How does a small protein grip a surface that mixes greasy side chains, acidic ones and exposed backbone? That is the problem posed by this site on a phage tail assembly protein from Rhizobium. Its nonpolar patches need covering, while any polar group taken out of water needs a new partner.

The target sequence is: MKILVNGEEVELTPSEAAELAASAVVAAPTDYSVPKLTVVQRLTDEEAETVYPAMSAMPAKLRFVWDTASEIRSDSEFFGTLQAFLTGTIGPDRAAEVLQPE

The starting design, an 89-residue minibinder, is: SRSINIEMRVSDDLRITGRIDSDGNMRVIVTDRADGKVYRLTARYDAKTGTLTYEPDPDGPPISVRLFANMARRAEFMMRLLRRFARQQ

Predicted starting complex, target first:
């Protein structure tokens, strides 16, 4: 597989090309709620040690919503922001697993 | 300037573009076409703080949990490529 690096064609290594192979996107629900306790319980102890301190860097409104909510609706703006935060903190696969429906 | 720009057409439906500047800051845009819609996710890496952030196109369709994860994996792959080619300069 070839890519453009500063306009020049360059071949990916076989390992890179294999990693890039597209996975089919499975249809997933976008209208559910997940309890906040469930989200926390899905974190490993190691992930919690990373996530909990990092939450101090979140916007104050997001921290306030987190502190007061008992559930997180998947179609809310807060859910999208939380997913972006978790993706940057524990990676995309774990963020999706933590936020999946019950 | 010693910036590296990479353009990748994974398929007719998936395009990834990325840039790394001389300070190591990165910006990656993942564009994915699915179900008659165009999804766009921007990832930014701030080399000074080590912060990685993701921002869906605010005017675009909502991105599901699984699609977001897939697009973010693509952005991380592009960031590894950008670092590789930056080292080779």
């Amino acid at each position: 597989m070839k890519i453009l690096v500063n306009g020049e064609e360059v071949e990916l290594t076989p390992s890179e090309a294999a990693e890039l192979a597209a996975s089919a996107v499975v249809a997933a629900p976008t209208d559910y709620s997940v309890p906040k306790l469930t989200v926390v319980q899905r974190l490993t102890d190691e992930e919690a040690e990373t996530v909990y301190p990092a939450m101090s860097a979140m916007p104050a409104k997001l921290r306030f919503v987190w502190d007061t909510a008992s559930e997180i609706r998947s179609d809310s703006e807060f859910f999208g922001t939380l997913q972006a935060f978790l993706t940057g903190t524990i990676g995309p696969d774990r963020a999706a697993e933590v936020l999946q429906p019950e | 300037s010693r910036s590296i720009n990479i353009e990748m057409r994974v398929s007719d439906d998936l395009r990834i573009t990325g840039r790394i500047d001389s300070d190591g800051n990165m910006r990656v845009i993942v564009t994915d076409r699915a179900d008659g819609k165009v999804y766009r996710l921007t990832a930014r890496y701030d080399a000074k703080t080590g912060t990685l952030t993701y921002e869906p196109d605010p005017d675009g369709p909502p991105i599901s949990v699984r699609l977001f994860a897939n697009m973010a994996r693509r952005a991380e792959f592009m960031m590894r490529l950008l670092r590789r080619f930056a080292r080779q300069q």

Every structure and every effect on binding here is computed by a predictive model, and none is measured. Each mutant is made from the best design so far, the current lead, and compared with it.

What does F68A do, given that the binder's helical Phe68 rests against target Gln83, Ala84 and Thr87? It is predicted to destabilize the complex. The model finds no reliable pose, probably because a methyl group cannot cover the surface that the ring does.

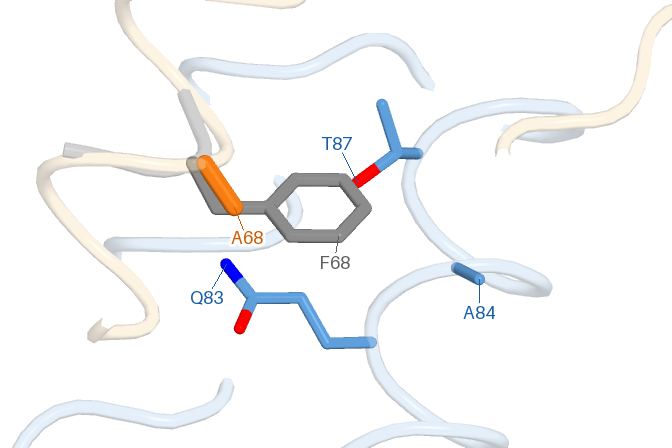
F68A overlaid on the earlier pose, with the old side chain gray, the new one orange, and target Gln83, Ala84 and Thr87 blue. These views use one predicted model apiece and draw its polar contacts as dashes; the text follows the consensus of the predictions, so the two can differ.

How about I6V/R73I/R84L? Binder Ile6 touches target Ile3 and Val5, while binder Arg73 and Arg84 form salt bridges to target Asp93 and Glu16, respectively. The combination is predicted to be very harmful, and the binder cannot be placed with confidence. Losing the charge pairs is a plausible cause, though no mutation is isolated.

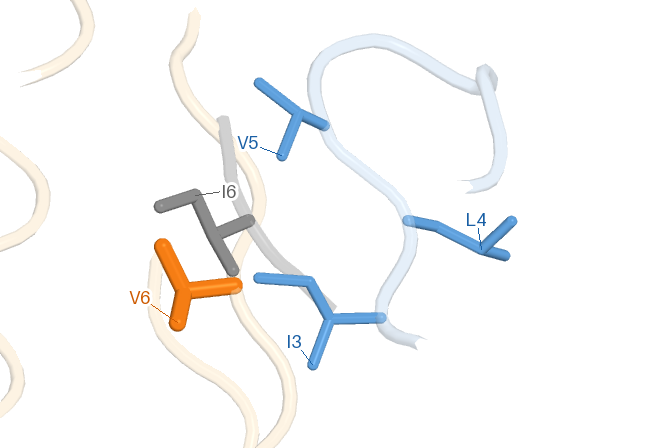
I6V overlaid on the earlier pose, beside target Ile3, Leu4 and Val5.

What happens with F85L, near the end of the binder's helix, where Phe85 lies against target Val5 and Val10? This mutation is predicted to stabilize the complex greatly, and it is carried forward. Leucine only grazes those valines, but binder Leu14, Pro56 and Pro62 gain contacts with target Val25, Gly80 and Thr30. The smaller side chain may let the whole binder settle better.

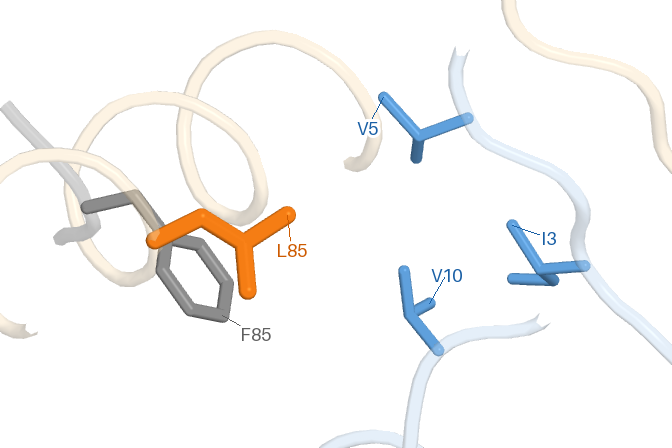
F85L with target Ile3, Val5 and Val10.

How does S3Q/F77H/L81I compare? Binder Phe77 covers target Ile3, Glu16, Glu19 and Leu20, whereas binder Ser3 and Leu81 make only glancing contacts. The mutant is predicted to be harmful. Its Gln3 and His77 hydrogen-bond to target Asn6 and Glu19, and its Ile81 packs more closely, but these gains may not repay the loss of a large nonpolar ring.

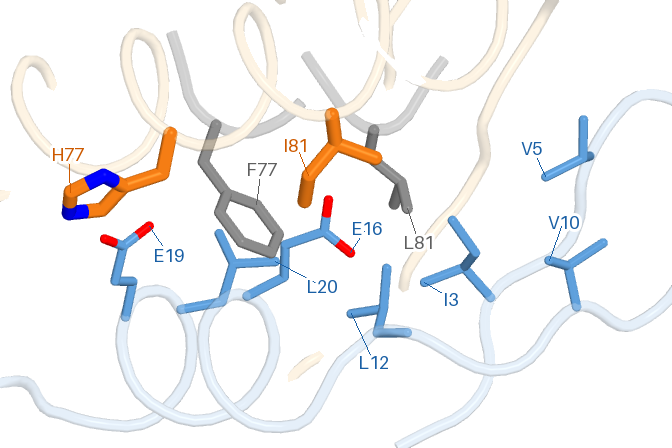
F77H and L81I with target residues including Ile3, Leu12, Glu16, Glu19 and Leu20.

What if P62K replaces the binder's loop proline, which sits against target Thr30 and Asp75? The change is predicted to be strongly destabilizing. Lysine keeps only the Asp75 contact, and binder Ile63 loses its backbone hydrogen bond to target Gln83. Proline's rigidity may hold this loop in shape.

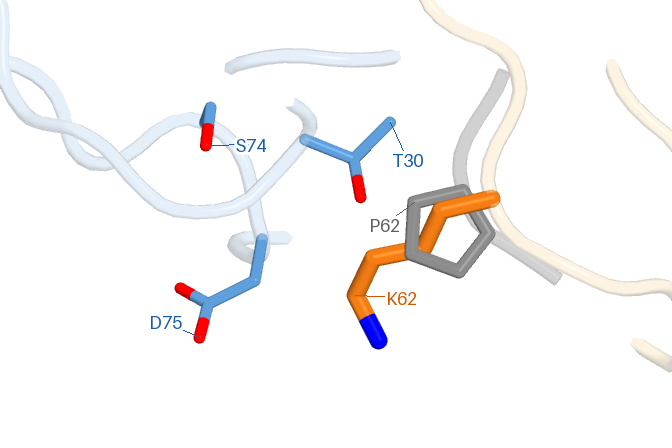
P62K with target Thr30, Ser74 and Asp75.

Binder Leu81 skims target Ile3, Val5, Val10, Leu12 and Glu16, so what does L81Y do? It is predicted to be harmful. Tyrosine packs against both valines, but distant contacts with target Thr30 and Gly88 disappear, suggesting that bulk here disturbs the fit elsewhere.

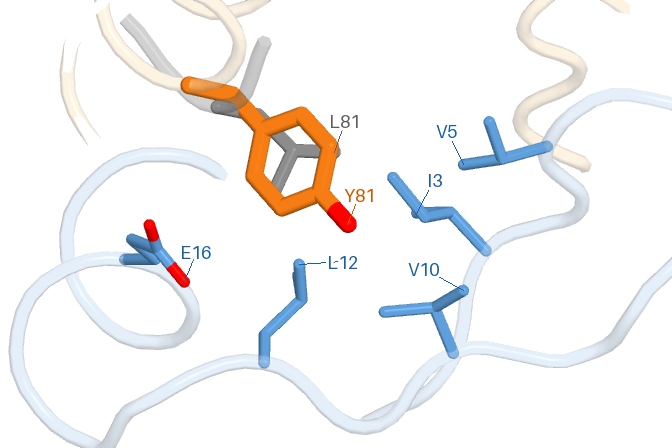
L81Y with target Ile3, Val5, Val10, Leu12 and Glu16.

What comes of Y54F, which removes the hydroxyl from a binder strand residue touching target Ala84, Thr87 and Gly88? It is predicted to destabilize the complex severely. Of those contacts, phenylalanine retains just Thr87. The hydroxyl may help seat the ring, although no hydrogen bond is evident to explain so large an effect.

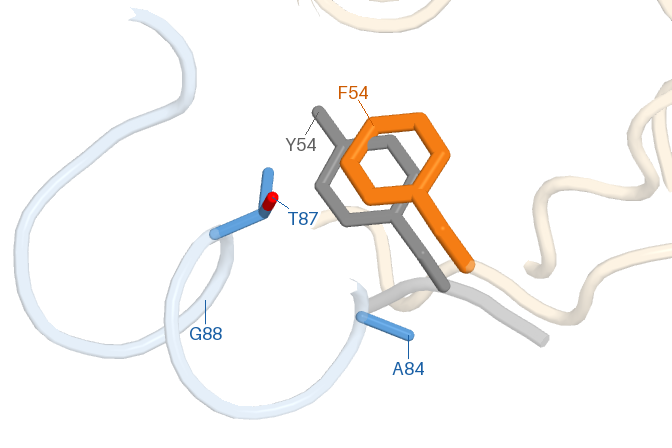
Y54F with target Ala84, Thr87 and Gly88.

And I4L/E7R/R66A? Binder Ile4 brushes target Val5 and Asn6, Glu7 pairs backbones with target Leu4, and Arg66 touches target Ala28 and hydrogen-bonds to Gln100. Together the mutations are predicted to be harmless but no real gain, so the current lead stays. The new leucine meets target Val5 while the other two positions loosen, so gains and losses may cancel.

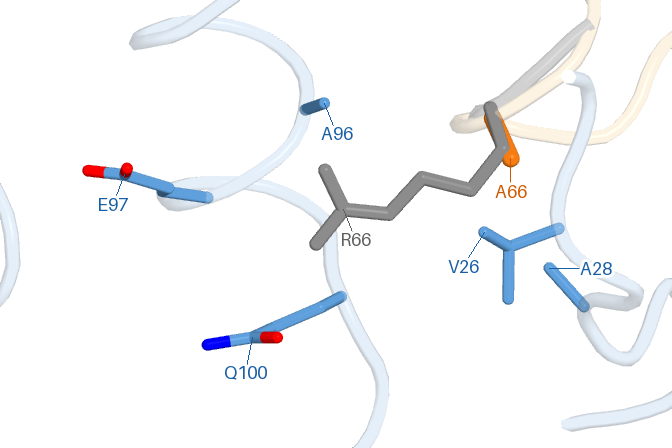
R66A with target Val26, Ala28, Ala96, Glu97 and Gln100.

What about I63E, at the binder loop residue with a backbone hydrogen bond to target Gln83? The mutation is predicted to destabilize the complex. Glutamate leans on target Pro29 instead, and binder Pro62 loses target Thr30, which hints at a less favorable loop arrangement.

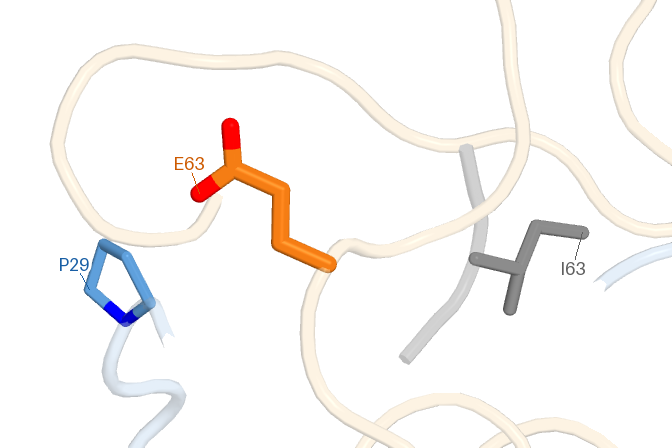
I63E beside target Pro29, with the old binder overlaid on the new pose.

How does I4L/E7R/R74N fare? It repeats the strand mutations opposite target Leu4 to Asn6 and replaces the binder's helical Arg74, which lightly touches target Leu20 and Ser23. This mutant is predicted to be very harmful, and no dependable pose emerges. Since I4L/E7R is tolerated alongside R66A, suspicion falls on R74N.

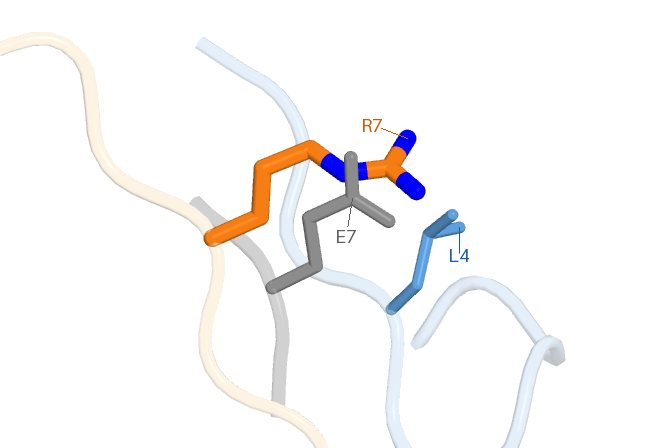
E7R overlaid on the earlier pose, beside target Leu4.

What of I4L/D23R/R74N, which changes the same lightly engaged Ile4 and Arg74 along with binder Asp23, a loop residue with no consistent target contact? It is predicted to destabilize the complex greatly, again leaving the pose uncertain. R74N remains the likeliest cause, although it is not tested alone.

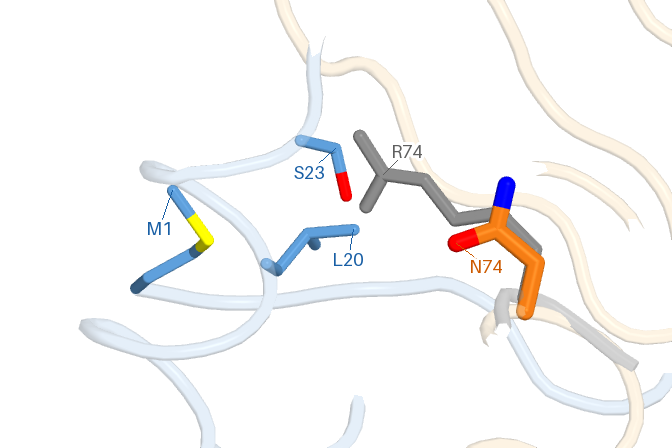
R74N with target Met1, Leu20 and Ser23.

What follows from M8L/L14F/R84I? The binder's strand residues Met8 and Leu14 touch target Ile3 and Val25, while its Arg84 contacts target Thr13, hydrogen-bonds to the Glu11 backbone and pairs with Glu16. The set is predicted to be highly harmful, with no trustworthy pose. Isoleucine cannot make arginine's polar bonds, but the strand mutations may contribute too.

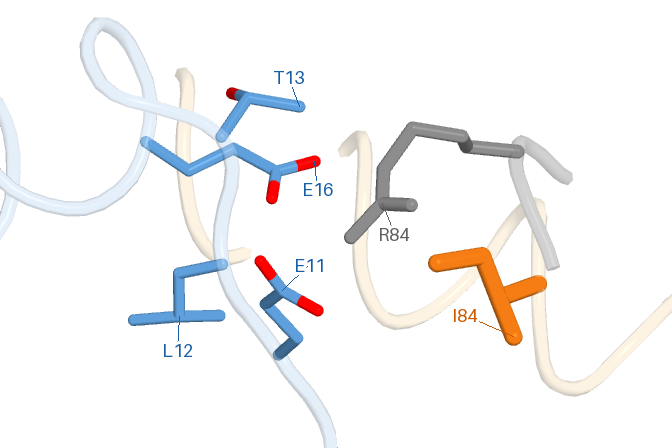
R84I overlaid on the earlier pose, beside target Glu11, Leu12, Thr13 and Glu16.

Where does P62L/R74Y/R84Q take the design? It replaces the proline on target Thr30 and Asp75, the arginine near target Leu20, and the arginine paired with target Glu16. The mutations are predicted to destabilize the complex sharply. Leucine preserves the loop contacts and tyrosine packs against Leu20, but glutamine hardly reaches Glu16. Lost positive charge and a looser loop could both matter.

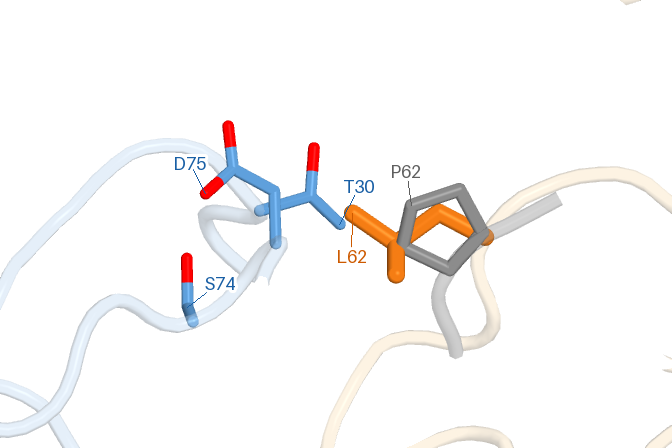
P62L with target Thr30, Ser74 and Asp75.

What is the effect of L52F, at a binder strand position that just brushes target Gly88? It is predicted to be harmless, with no clear benefit, and the current lead stands. Phenylalanine makes the same faint contact, so this position probably lies at the margin of the interface.

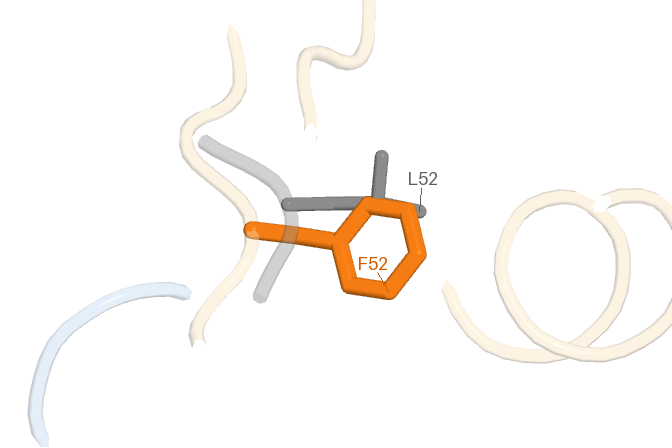
L52F, with no target residue close enough to be drawn.

What does S64K bring, where the binder's loop serine rests against target Ala28 and hydrogen-bonds through its backbone to target Gln83? The mutation is predicted to be very harmful, and the model cannot settle on a pose. A long, charged side chain may simply not fit where this loop approaches the target.

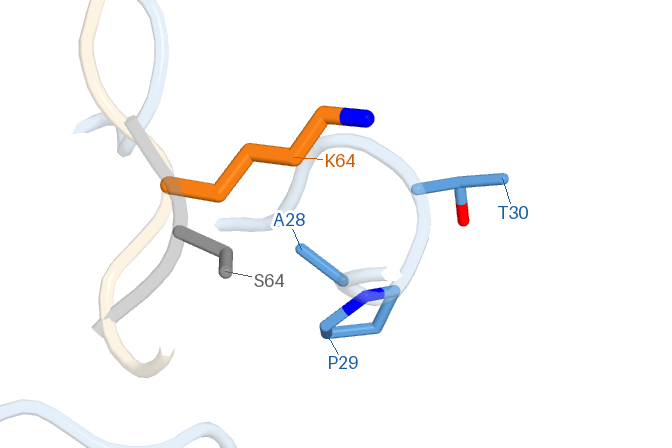
S64K with target Ala28, Pro29 and Thr30.

How does N5Y/L52F/N70H do? Binder Asn5 pairs backbones with target Asn6, Leu52 lies near target Gly88, and the helical Asn70 touches target Val25. The mutant is predicted to be helpful, and all three mutations enter the current lead.

The binder's first strand now pairs in a shifted register: its Tyr5 bonds to and packs against target Leu4, its Ser3 takes over target Asn6, and its Glu7 moves to target Lys2. Binder Phe52 and His70 keep their predecessors' contacts. The new pairing may explain the gain, but N5Y is not isolated.

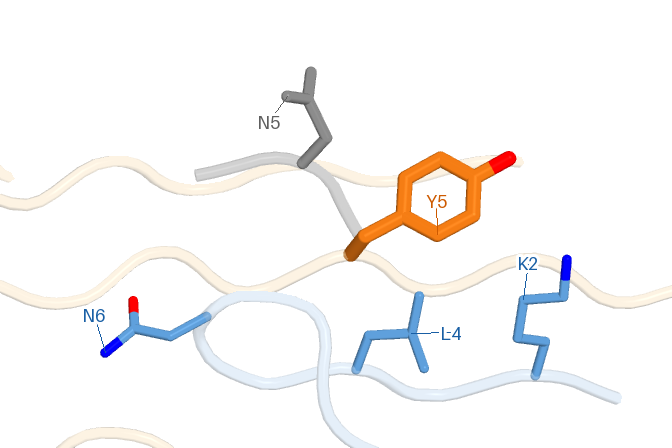
N5Y with target Lys2, Leu4 and Asn6.

Binder Arg74 now lies against target Leu20 and hydrogen-bonds to target Ser23, so what happens when R74E reverses its charge? The mutation is predicted to destabilize the complex greatly. Glutamate keeps the Ser23 bond but leaves Leu20, the binder shifts, and the new strand pairing is lost. A shorter, negative side chain probably suits neither that leucine nor the nearby target Glu16 and Glu19.

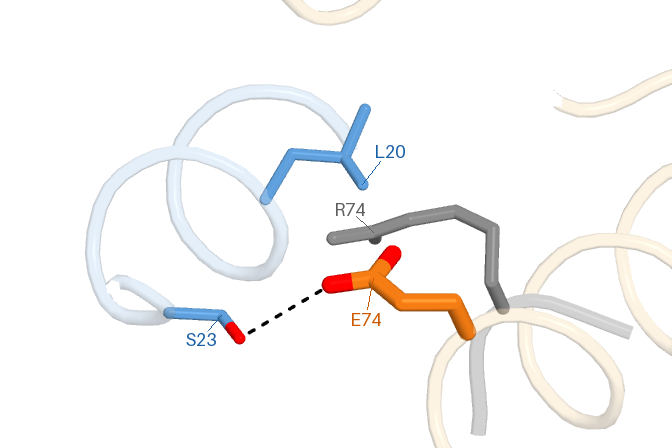
R74E with target Leu20 and Ser23.

What about Y5N/P62K/R74Q? It replaces the binder's tyrosine paired with target Leu4, its proline on target Thr30 and Asp75, and its arginine at target Leu20 and Ser23. This set is predicted to be severely harmful. The strand returns to its earlier register, lysine only skims the target, and glutamine holds Ser23 without covering Leu20. Any of the three could contribute, and P62K is already predicted to be damaging alone.

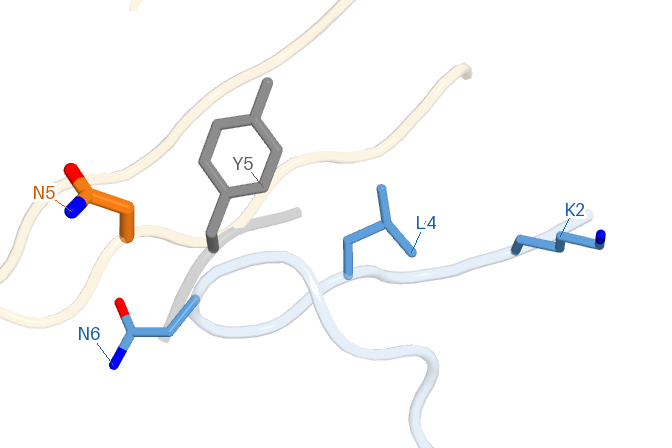
Y5N with target Lys2, Leu4 and Asn6.

How does R2S/P56T/P62I compare? Binder Arg2 touches target Val5, binder Pro56 grazes target Gly80 and Ala84, and binder Pro62 meets target Thr30 and Asp75. Together the mutations are predicted to destabilize the complex. Serine and threonine make no lasting contact, and the strand slips back to its earlier register. Isoleucine keeps both loop contacts, so the cost may lie in the strand pairing or in lost proline rigidity.

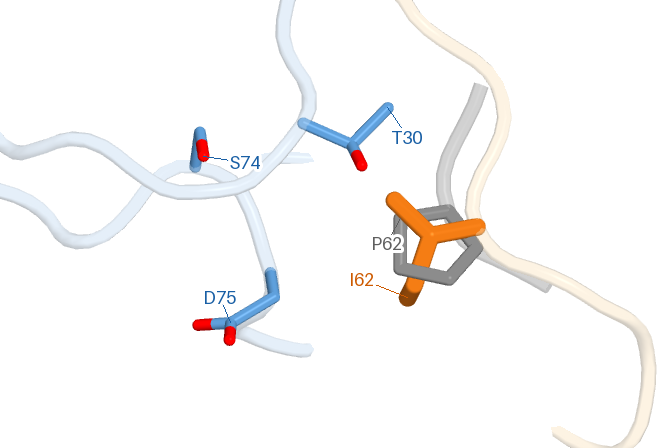
P62I with target Thr30, Ser74 and Asp75.

The best design overall carries N5Y/L52F/N70H/F85L. It is predicted to form a far more stable complex than the starting design, with a confidently modelled interface.

Its sequence is: SRSIYIEMRVSDDLRITGRIDSDGNMRVIVTDRADGKVYRLTARYDAKTGTFTYEPDPDGPPISVRLFAHMARRAEFMMRLLRRLARQQ

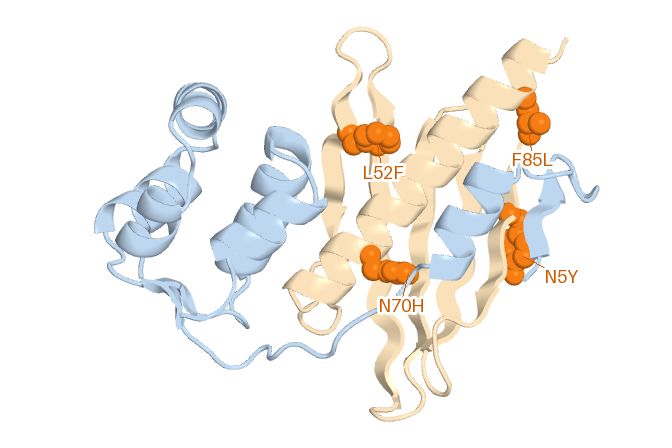
The whole final complex, with the target pale blue, the binder pale orange, and the side chains that differ from the start as orange spheres.

So what does this target want from a binder? The predictions favor a strand whose positions 3, 5 and 7 pair with the backbone of target Asn6, Leu4 and Lys2, with tyrosine at position 5. They favor aromatic cover from binder Tyr54 and Phe68 over the target helix around Ala84 and Thr87, and probably from binder Phe77 over target Leu20. Binder arginines at 73, 80 and 84 answer target Asp93, Glu19 and Glu16, although none is tested alone, while binder Arg74 spans target Leu20 and Ser23. The binder's loop does best with Pro62, Ile63 and a small Ser64, presenting its backbone to target Gln83.

The predictions argue against charged side chains in that loop, against replacing binder Arg74, and against trimming binder Tyr54 or Phe68. They also disfavor aromatic bulk at binder positions 81 and 85, where leucine does better despite its lighter touch.